Target: HTH cro/C1-type domain-containing protein

Target sequence: MSIGKNIKKLRDKHNLSQKEFGEIAGVSDKAVSTWEKELKEPRMGAIQKIADHFRILKSDIIEDQDTKVTHIRPNQPEIKNNCKAVPLLGAIAAGDPLEMVAAEEWINVPVEITDCHPHAFLLRVVGDSMSKIIPPNMLALIDPDVEIKNGDIAAVAVNGFDATLKRFYRFQDGITLEPESYNPEYKTQFFDSKAQEHTPVVVKGKLVWYMAPLNVKF

Starting minibinder sequence: MSKEQKLFREIYERSEEKLKLDPEEGIEFLEVVINYAKKHPEQPRIAFKGSPGANEENEKYQIFKELNDFDTLEEQIEYAEELLEEYKAQR

This is the structural model for those sequences.
Amino acid sequence: MSIGKNIKKLRDKHNLSQKEFGEIAGVSDKAVSTWEKELKEPRMGAIQKIADHFRILKSDIIEDQDTKVTHIRPNQPEIKNNCKAVPLLGAIAAGDPLEMVAAEEWINVPVEITDCHPHAFLLRVVGDSMSKIIPPNMLALIDPDVEIKNGDIAAVAVNGFDATLKRFYRFQDGITLEPESYNPEYKTQFFDSKAQEHTPVVVKGKLVWYMAPLNVKF
Amino acid sequence: MSKEQKLFREIYERSEEKLKLDPEEGIEFLEVVINYAKKHPEQPRIAFKGSPGANEENEKYQIFKELNDFDTLEEQIEYAEELLEEYKAQR
């Protein structure tokens, strides 16, 4: 059983033309035809697009389906990885948000979380500026793809310093970063949009979840 | 910061205002990504810092979002190499 036969089955299951399937995979109808005729194999990029669109595993496209079962199996979860490794990034300086890093540590996070936040990363919470919400030393899950709305908690880097967590507000008159802490020394910061000197405020993403470090002690 | 991370940042900042990469910019960008990934085979994937402020039409940003969808470093490299060949074909 080949990738081409799996593609043909998938296309037929959804009643799609080769052209319509090609649009999903980012290729021409001729490319789809060559795959189904087993003249060429799709590249991983096309396979990923197909799997993402139909919300199936890449193995459902790549592996020989005739050798998996002789009849329809009961729909039961196989033992599989219920977690996805998420990079724990160290202190992140302000600046270019699209930077490749070798993460010092990768932390398994439940797929129920990572499926909702596929590009998220973890930061260690430093300090207690949001202690009413998240204790210091927790691992904060930051989603960089989510639009920040007023009142969201965001990882924000100010004036080139490492990112901290704050409630984020943007109005026509400027940006407000609000702590939410039991420590009364933290003060709300305001960055006036009309100031002649602009302090760089860089949003790294939205706080969407957090966890204790793996070695936490009580 | 590694040599590749510094080169990556330099390339990105040089073209930050552009929404689209011309073929030579695309080749340069992807060669750095691929070289970085191959130098870090112990990593399960390339880790990318993100920003919610990035313009969704920015081609560099879109490439990173697409790379982040892959489960393995090998898949990321294969996809990046596929994109590299597409840019070379446009030259």

All structures and binding outcomes described here were computed, and none was measured in an experiment.

## Trial 1: p.His40Trp/p.Phe70Ser

Two loop residues of the binder were replaced: His40, which rested against target Ala102, and Phe70, which had no consistent partner. Predicted affinity fell sharply relative to the starting design, which remained the baseline.

The variant could not be placed reliably on the target. Tryptophan may have been too bulky for the space beside target Ala102, but its effect could not be separated from the loss of the binder's Phe70 ring.

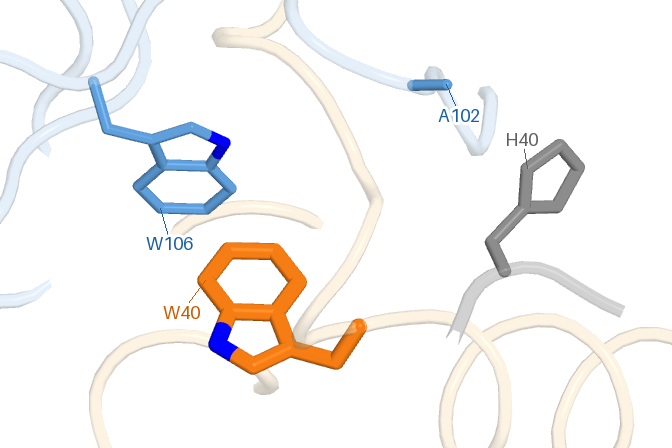
The p.His40Trp variant laid onto the baseline pose near target Ala102 and Trp106, with the old side chain gray, the new one orange and target residues blue. Throughout, dashed lines are the polar contacts of just the one model drawn; the description keeps to bonds found in a majority of the models.

## Trial 2: p.Gln5Phe/p.Gln43Ile

Gln5, in the binder's first helix, hydrogen-bonded to the backbone of target Met100. Binder loop residue Gln43 lay against target Ala102 and Trp106, with hydrogen bonds to Trp106 and the Ala103 backbone. The pair of replacements was predicted to be strongly deleterious and was dropped.

No dependable binding geometry emerged. Neither new side chain can reproduce the hydrogen bonds of an amide, so either replacement could have been responsible.

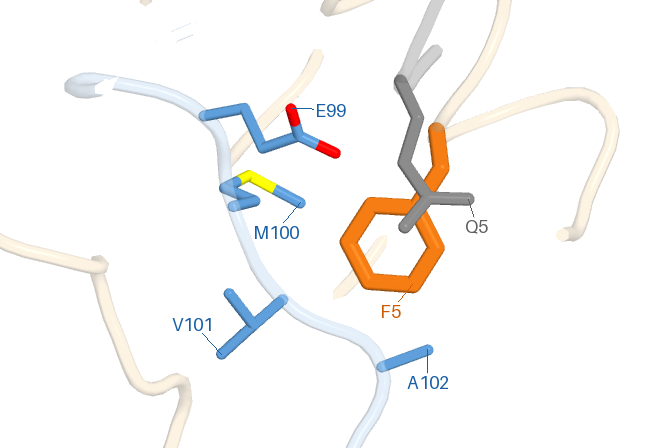
The p.Gln5Phe replacement beside target Glu99, Met100, Val101 and Ala102.

## Trial 3: p.Gln43Met

Binder Gln43, the partner of target Ala102, Ala103 and Trp106, was this time replaced alone. The modelled interaction got much weaker, and the baseline stood.

The binder's position was again uncertain. Methionine is close to glutamine in size but lacks its amide, which suggested that the site depended on hydrogen bonding and that filling the space was not enough.

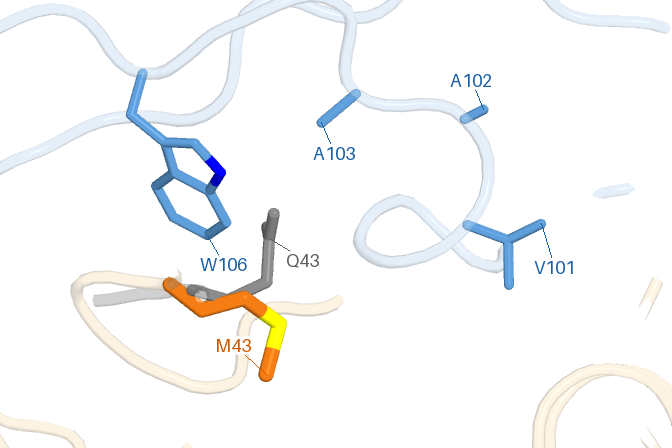
The p.Gln43Met replacement with target Val101, Ala102, Ala103 and Trp106.

## Trial 4: p.His40Leu/p.Phe48Asn

Binder His40 touched target Ala102, while Phe48, on the binder's strand, leaned on target Met100. The variant came out behind in the prediction and was not kept.

Its modelled complex was too uncertain for contacts to be read. A small polar asparagine would probably cover methionine less well than an aromatic ring, although the leucine could also have contributed.

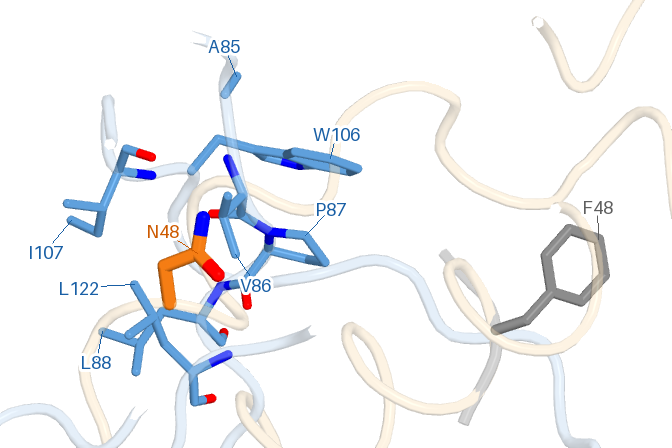
The p.Phe48Asn variant laid onto the baseline pose, with target residues including Val86, Pro87 and Trp106.

## Trial 5: p.Pro52Tyr

Pro52, in the loop after the binder's strand, only grazed target Pro144. With tyrosine there, predicted binding was reduced, so the starting design stayed in place.

The prediction did not settle on a trustworthy arrangement. The large ring may have been hard to accommodate in this loop, but no contacts were available to confirm that.

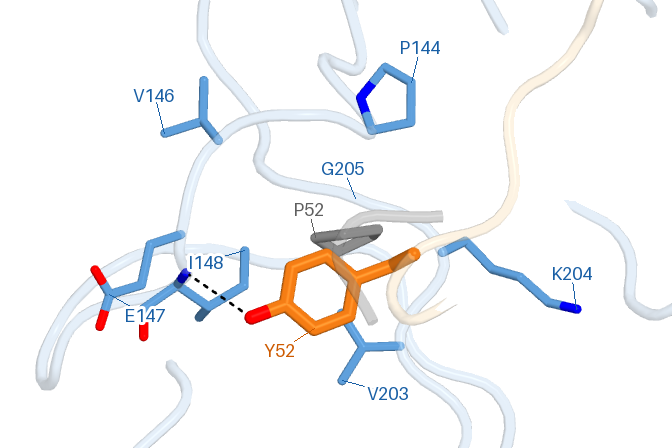
The p.Pro52Tyr replacement near target Pro144, Ile148, Val203 and Lys204.

## Trial 6: p.Pro52Asp

The same binder proline, with its marginal contact to target Pro144, was changed to aspartate. Predicted affinity rose, and the variant became the baseline.

Binder Asp52 formed a salt bridge with target Lys204 and sat against target Gly95, hydrogen-bonding to its backbone. Target Asp145 also traded a hydrogen bond with binder Tyr61 for a salt bridge with binder Lys65. A short acidic side chain probably suited the nearby lysine and backbone in this pose.

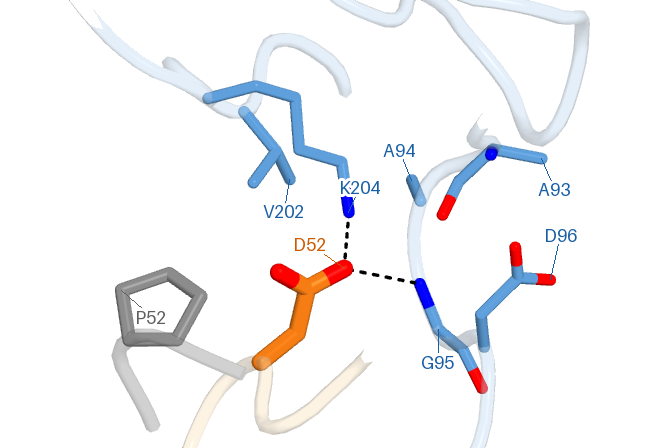
The p.Pro52Asp replacement near target Gly95, Asp96 and Lys204, with the old binder laid onto the new pose.

## Trial 7: p.Lys60Met

Lys60, in the binder's third helix, made no lasting contact with the target. Its replacement was predicted to be deleterious, and the baseline kept lysine.

Binder Met60 merely brushed target Leu98. The first helix gained contacts, including a salt bridge from binder Arg9 to target Asp96, but binder Asp52 lost its bonds to target Gly95 and Lys204, and binder Ala47 left target Trp106. These distant losses may have outweighed the gains.

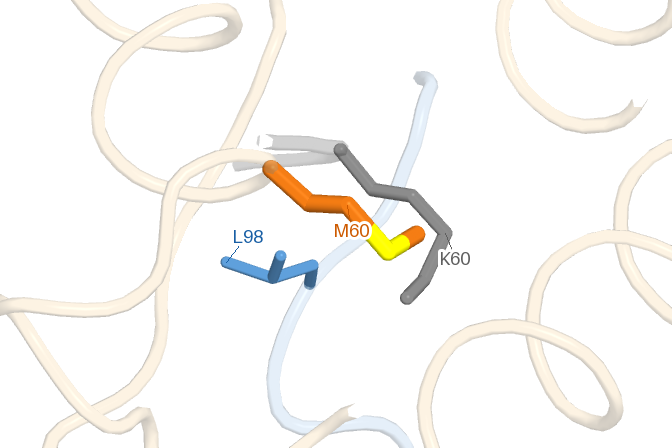
The p.Lys60Met replacement and target Leu98.

## Trial 8: p.Tyr36Leu/p.Ala47Leu

Tyr36, in the binder's second helix, covered target Met100 and Val101 and hydrogen-bonded to the Ala102 backbone. Ala47, on the binder's strand, paired backbone to backbone with target Val101 and nestled among Pro87, Val101 and Trp106. Predicted binding was greatly reduced, and neither replacement was carried forward.

No credible pose was obtained. Leucine may have crowded the alanine's site and disturbed strand pairing, or the loss of the aromatic ring may have uncovered target Met100. The trial could not distinguish these explanations.

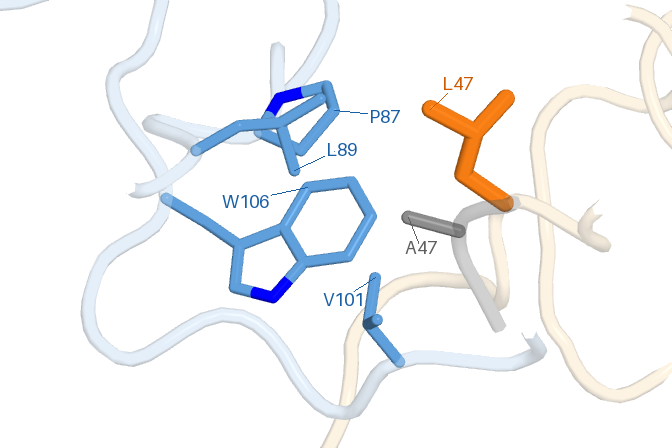
The p.Ala47Leu variant laid onto the baseline pose among target Pro87, Leu89, Val101 and Trp106.

## Trial 9: p.Lys49Ile

Binder strand residue Lys49 shared a backbone hydrogen bond with target Glu99 and lay along Glu99 and Val101. The modelled interaction got stronger, and isoleucine entered the baseline.

Binder Ile49 kept the backbone bond and now reached target Leu89 and Phe121. The pose shifted: binder Tyr12 and Ser51 engaged target Pro97, and binder Arg9 formed a salt bridge with target Asp96. A branched, strand-favoring hydrophobic residue probably matched the leucine and phenylalanine better than lysine did, though the new contacts elsewhere may also have helped.

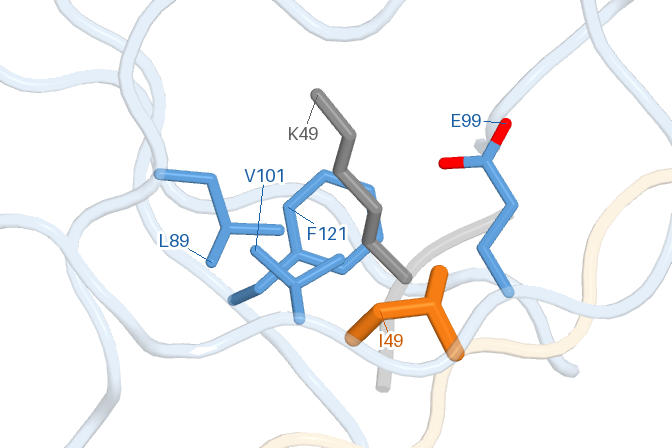
The p.Lys49Ile replacement with target Leu89, Glu99, Val101 and Phe121, the old binder laid onto the new pose.

## Trial 10: p.Tyr36Phe/p.Asp52Pro

Binder Tyr36 still contacted target Met100, Val101 and the Ala102 backbone. In the shifted pose, binder Asp52 lay against target Val203, joined to it by a backbone hydrogen bond. The double replacement came out ahead in the prediction and was adopted.

Binder Phe36 preserved the ring's packing without the hydrogen bond. The restored Pro52 fitted against target Pro144, Val203, Lys204 and Gly205. Aspartate had already lost its salt bridge, so the preference at this position plausibly depended on the pose, which would accord with trial 6. Neither replacement was tested alone in this background.

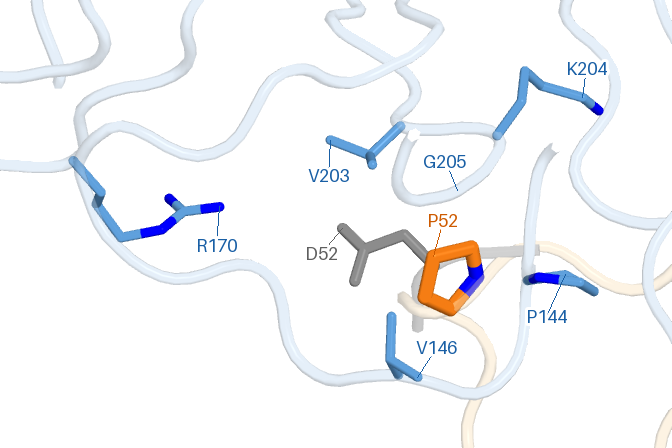
The p.Asp52Pro replacement near target Pro144, Val203, Lys204 and Gly205.

## Trial 11: p.Ser51Glu/p.Phe64Ile

Binder loop residue Ser51 touched target Pro97 and bonded to its backbone through both main chain and hydroxyl. Phe64, in the binder's third helix, spanned target Leu98, Glu99 and Met100. Predicted affinity fell, and both replacements were discarded.

Binder Glu51 made a backbone hydrogen bond with target Leu98 instead, and Ile64 touched only that leucine. Binder Tyr12 also lost target Pro97. Disruption around that proline was a plausible cause, but the two replacements were not separated.

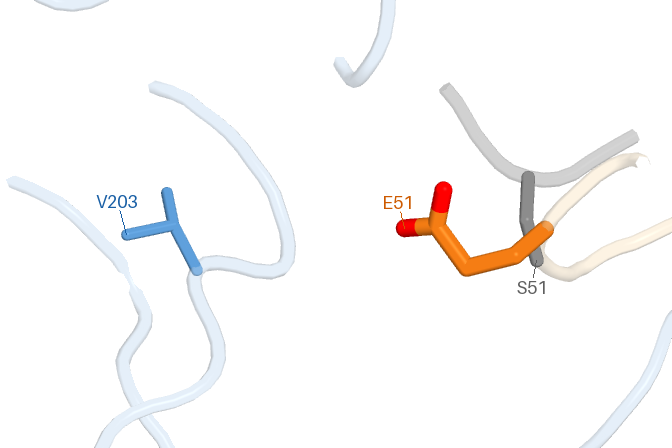
The p.Ser51Glu replacement and target Val203, with the old binder laid onto the new pose.

## Trial 12: p.Phe64Arg

Binder Phe64, lying across target Leu98, Glu99 and Met100, was changed to arginine. This variant came out far behind in the prediction, leaving the baseline as it was.

Binder Arg64 formed a salt bridge with target Glu99 but gave up the packing. The pose moved, and binder Ser51 lost its packing and hydroxyl bond to target Pro97. A long, charged side chain probably suited the surface around target Leu98 poorly, despite the new ion pair.

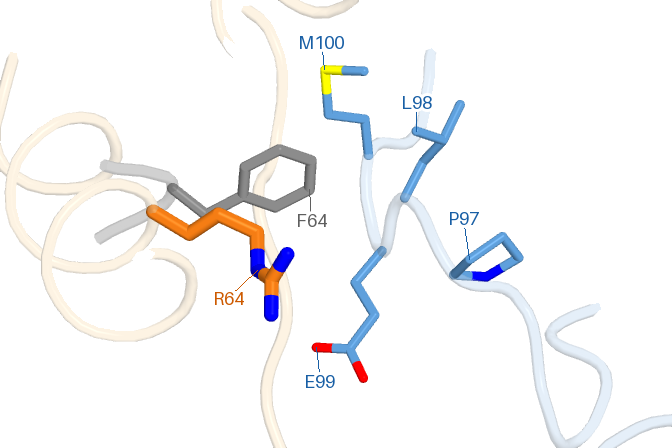
The p.Phe64Arg replacement beside target Pro97, Leu98, Glu99 and Met100.

## Trial 13: p.Lys60Met/p.Phe64Ala

Both replacements lay in the binder's third helix, where Lys60 now skimmed target Leu98 and Phe64 covered target Leu98 through Met100. Together they were predicted to be beneficial, and they joined the baseline.

Binder Met60 hardly reached target Leu98, while Ala64 packed against it. Binder Phe8 and Arg9 gained contacts with target Glu99 and Asp96, respectively, but some packing on target Met100 and the hydroxyl bond of binder Ser51 were lost. The contacts did not clearly explain the outcome. Methionine alone had come out behind in trial 7, but on a different baseline, so alanine could not be given sole credit.

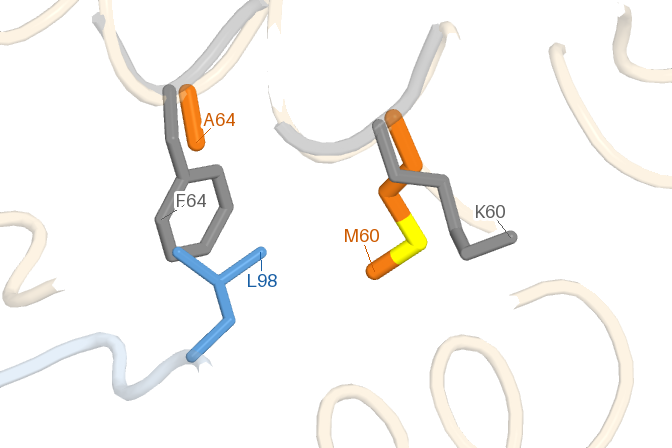
The p.Lys60Met/p.Phe64Ala replacements around target Leu98, with the old binder laid onto the new pose.

## Trial 14: p.Asp69Arg

Asp69, at the end of the binder's third helix, hydrogen-bonded to target His119. Predicted binding was improved by the charge reversal, which was retained.

Binder Arg69 rested on target Pro118 and hydrogen-bonded through its backbone to target Lys84. Binder Gln43 and Pro44 gained packing on target Trp106 and Ala85, respectively. One like-charge approach disappeared (binder Glu13 with target Asp96) as another appeared (binder Arg45 with target Lys84). Arg69 made no salt bridge, so the benefit more likely came from packing and small adjustments across the interface.

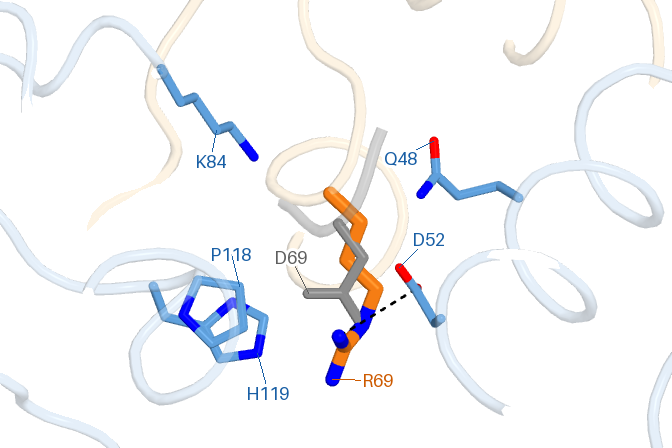
The p.Asp69Arg replacement with target Gln48, Asp52, Lys84, Pro118 and His119.

## Trial 15: p.Pro52Gln

Binder Pro52 sat against target Pro144, Val203 and Lys204. With glutamine in its place, the modelled interaction got weaker, and proline was kept.

Binder Gln52 hydrogen-bonded to the backbones of target Pro144 and Val146 and touched Ile148 and Val203, while binder Lys65 lost its packing on target Asp145. In this pose, the added bonds may not have repaid the cost of a more flexible loop and a partly buried amide.

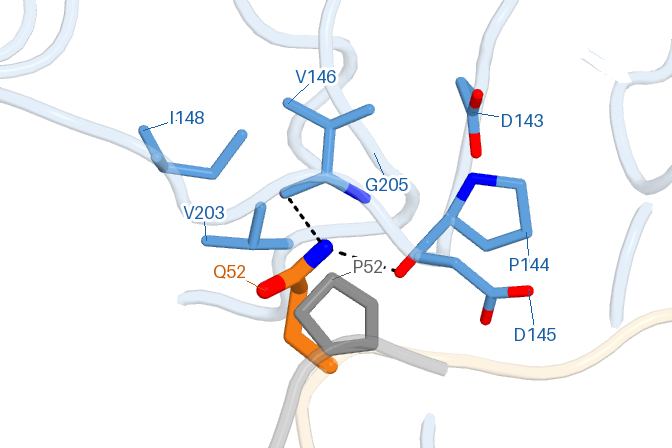
The p.Pro52Gln replacement near target Pro144, Asp145, Val146, Ile148 and Val203.

## Final design

The baseline set in trial 14 was the best overall, with predicted binding greatly improved over the start. It carried p.Tyr36Phe/p.Lys49Ile/p.Lys60Met/p.Phe64Ala/p.Asp69Arg, and its interface was modelled with confidence.

Final sequence: MSKEQKLFREIYERSEEKLKLDPEEGIEFLEVVINFAKKHPEQPRIAFIGSPGANEENEMYQIAKELNRFDTLEEQIEYAEELLEEYKAQR

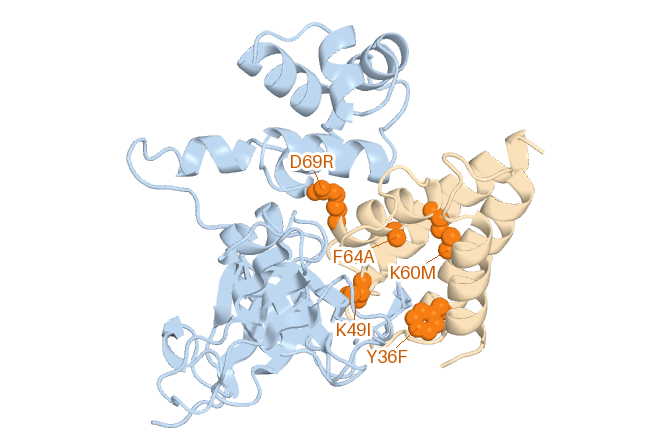
The whole final complex, with the target pale blue, the binder pale orange and side chains that differ from the start as orange spheres.

## What the predictions favored

The predictions favored a binder strand paired with the backbone of target Glu99 and Val101. It carried a small Ala47, an aromatic Phe48 on target Met100 and a hydrophobic Ile49 against target Leu89 and Phe121. Around it, binder Phe8, Tyr12, Phe36 and Tyr61 covered the target stretch from Pro97 to Ala102, and the amide of binder Gln43 secured target Ala103 and Trp106.

In the final pose, the favored binder residues were serine at 51 beside target Pro97, proline at 52 beside target Val203, alanine at 64 together with methionine at 60 near target Leu98, and arginine at 69 on target Pro118. Salt bridges linked binder Arg9 to target Asp96, binder Lys65 to target Asp145, and binder Asp71 and Glu75 to target Lys58, though none was tested directly.

The predictions disfavored removing the binder's amide at 43, placing arginine at 64, and placing tyrosine or glutamine at 52. Evidence against the replacements at 5, 40, 47, 48, 51 and 70, and against leucine at 36 or isoleucine at 64, was less certain because it came only from pairs. An added salt bridge or hydrogen bond did not ensure higher predicted affinity when existing packing was lost.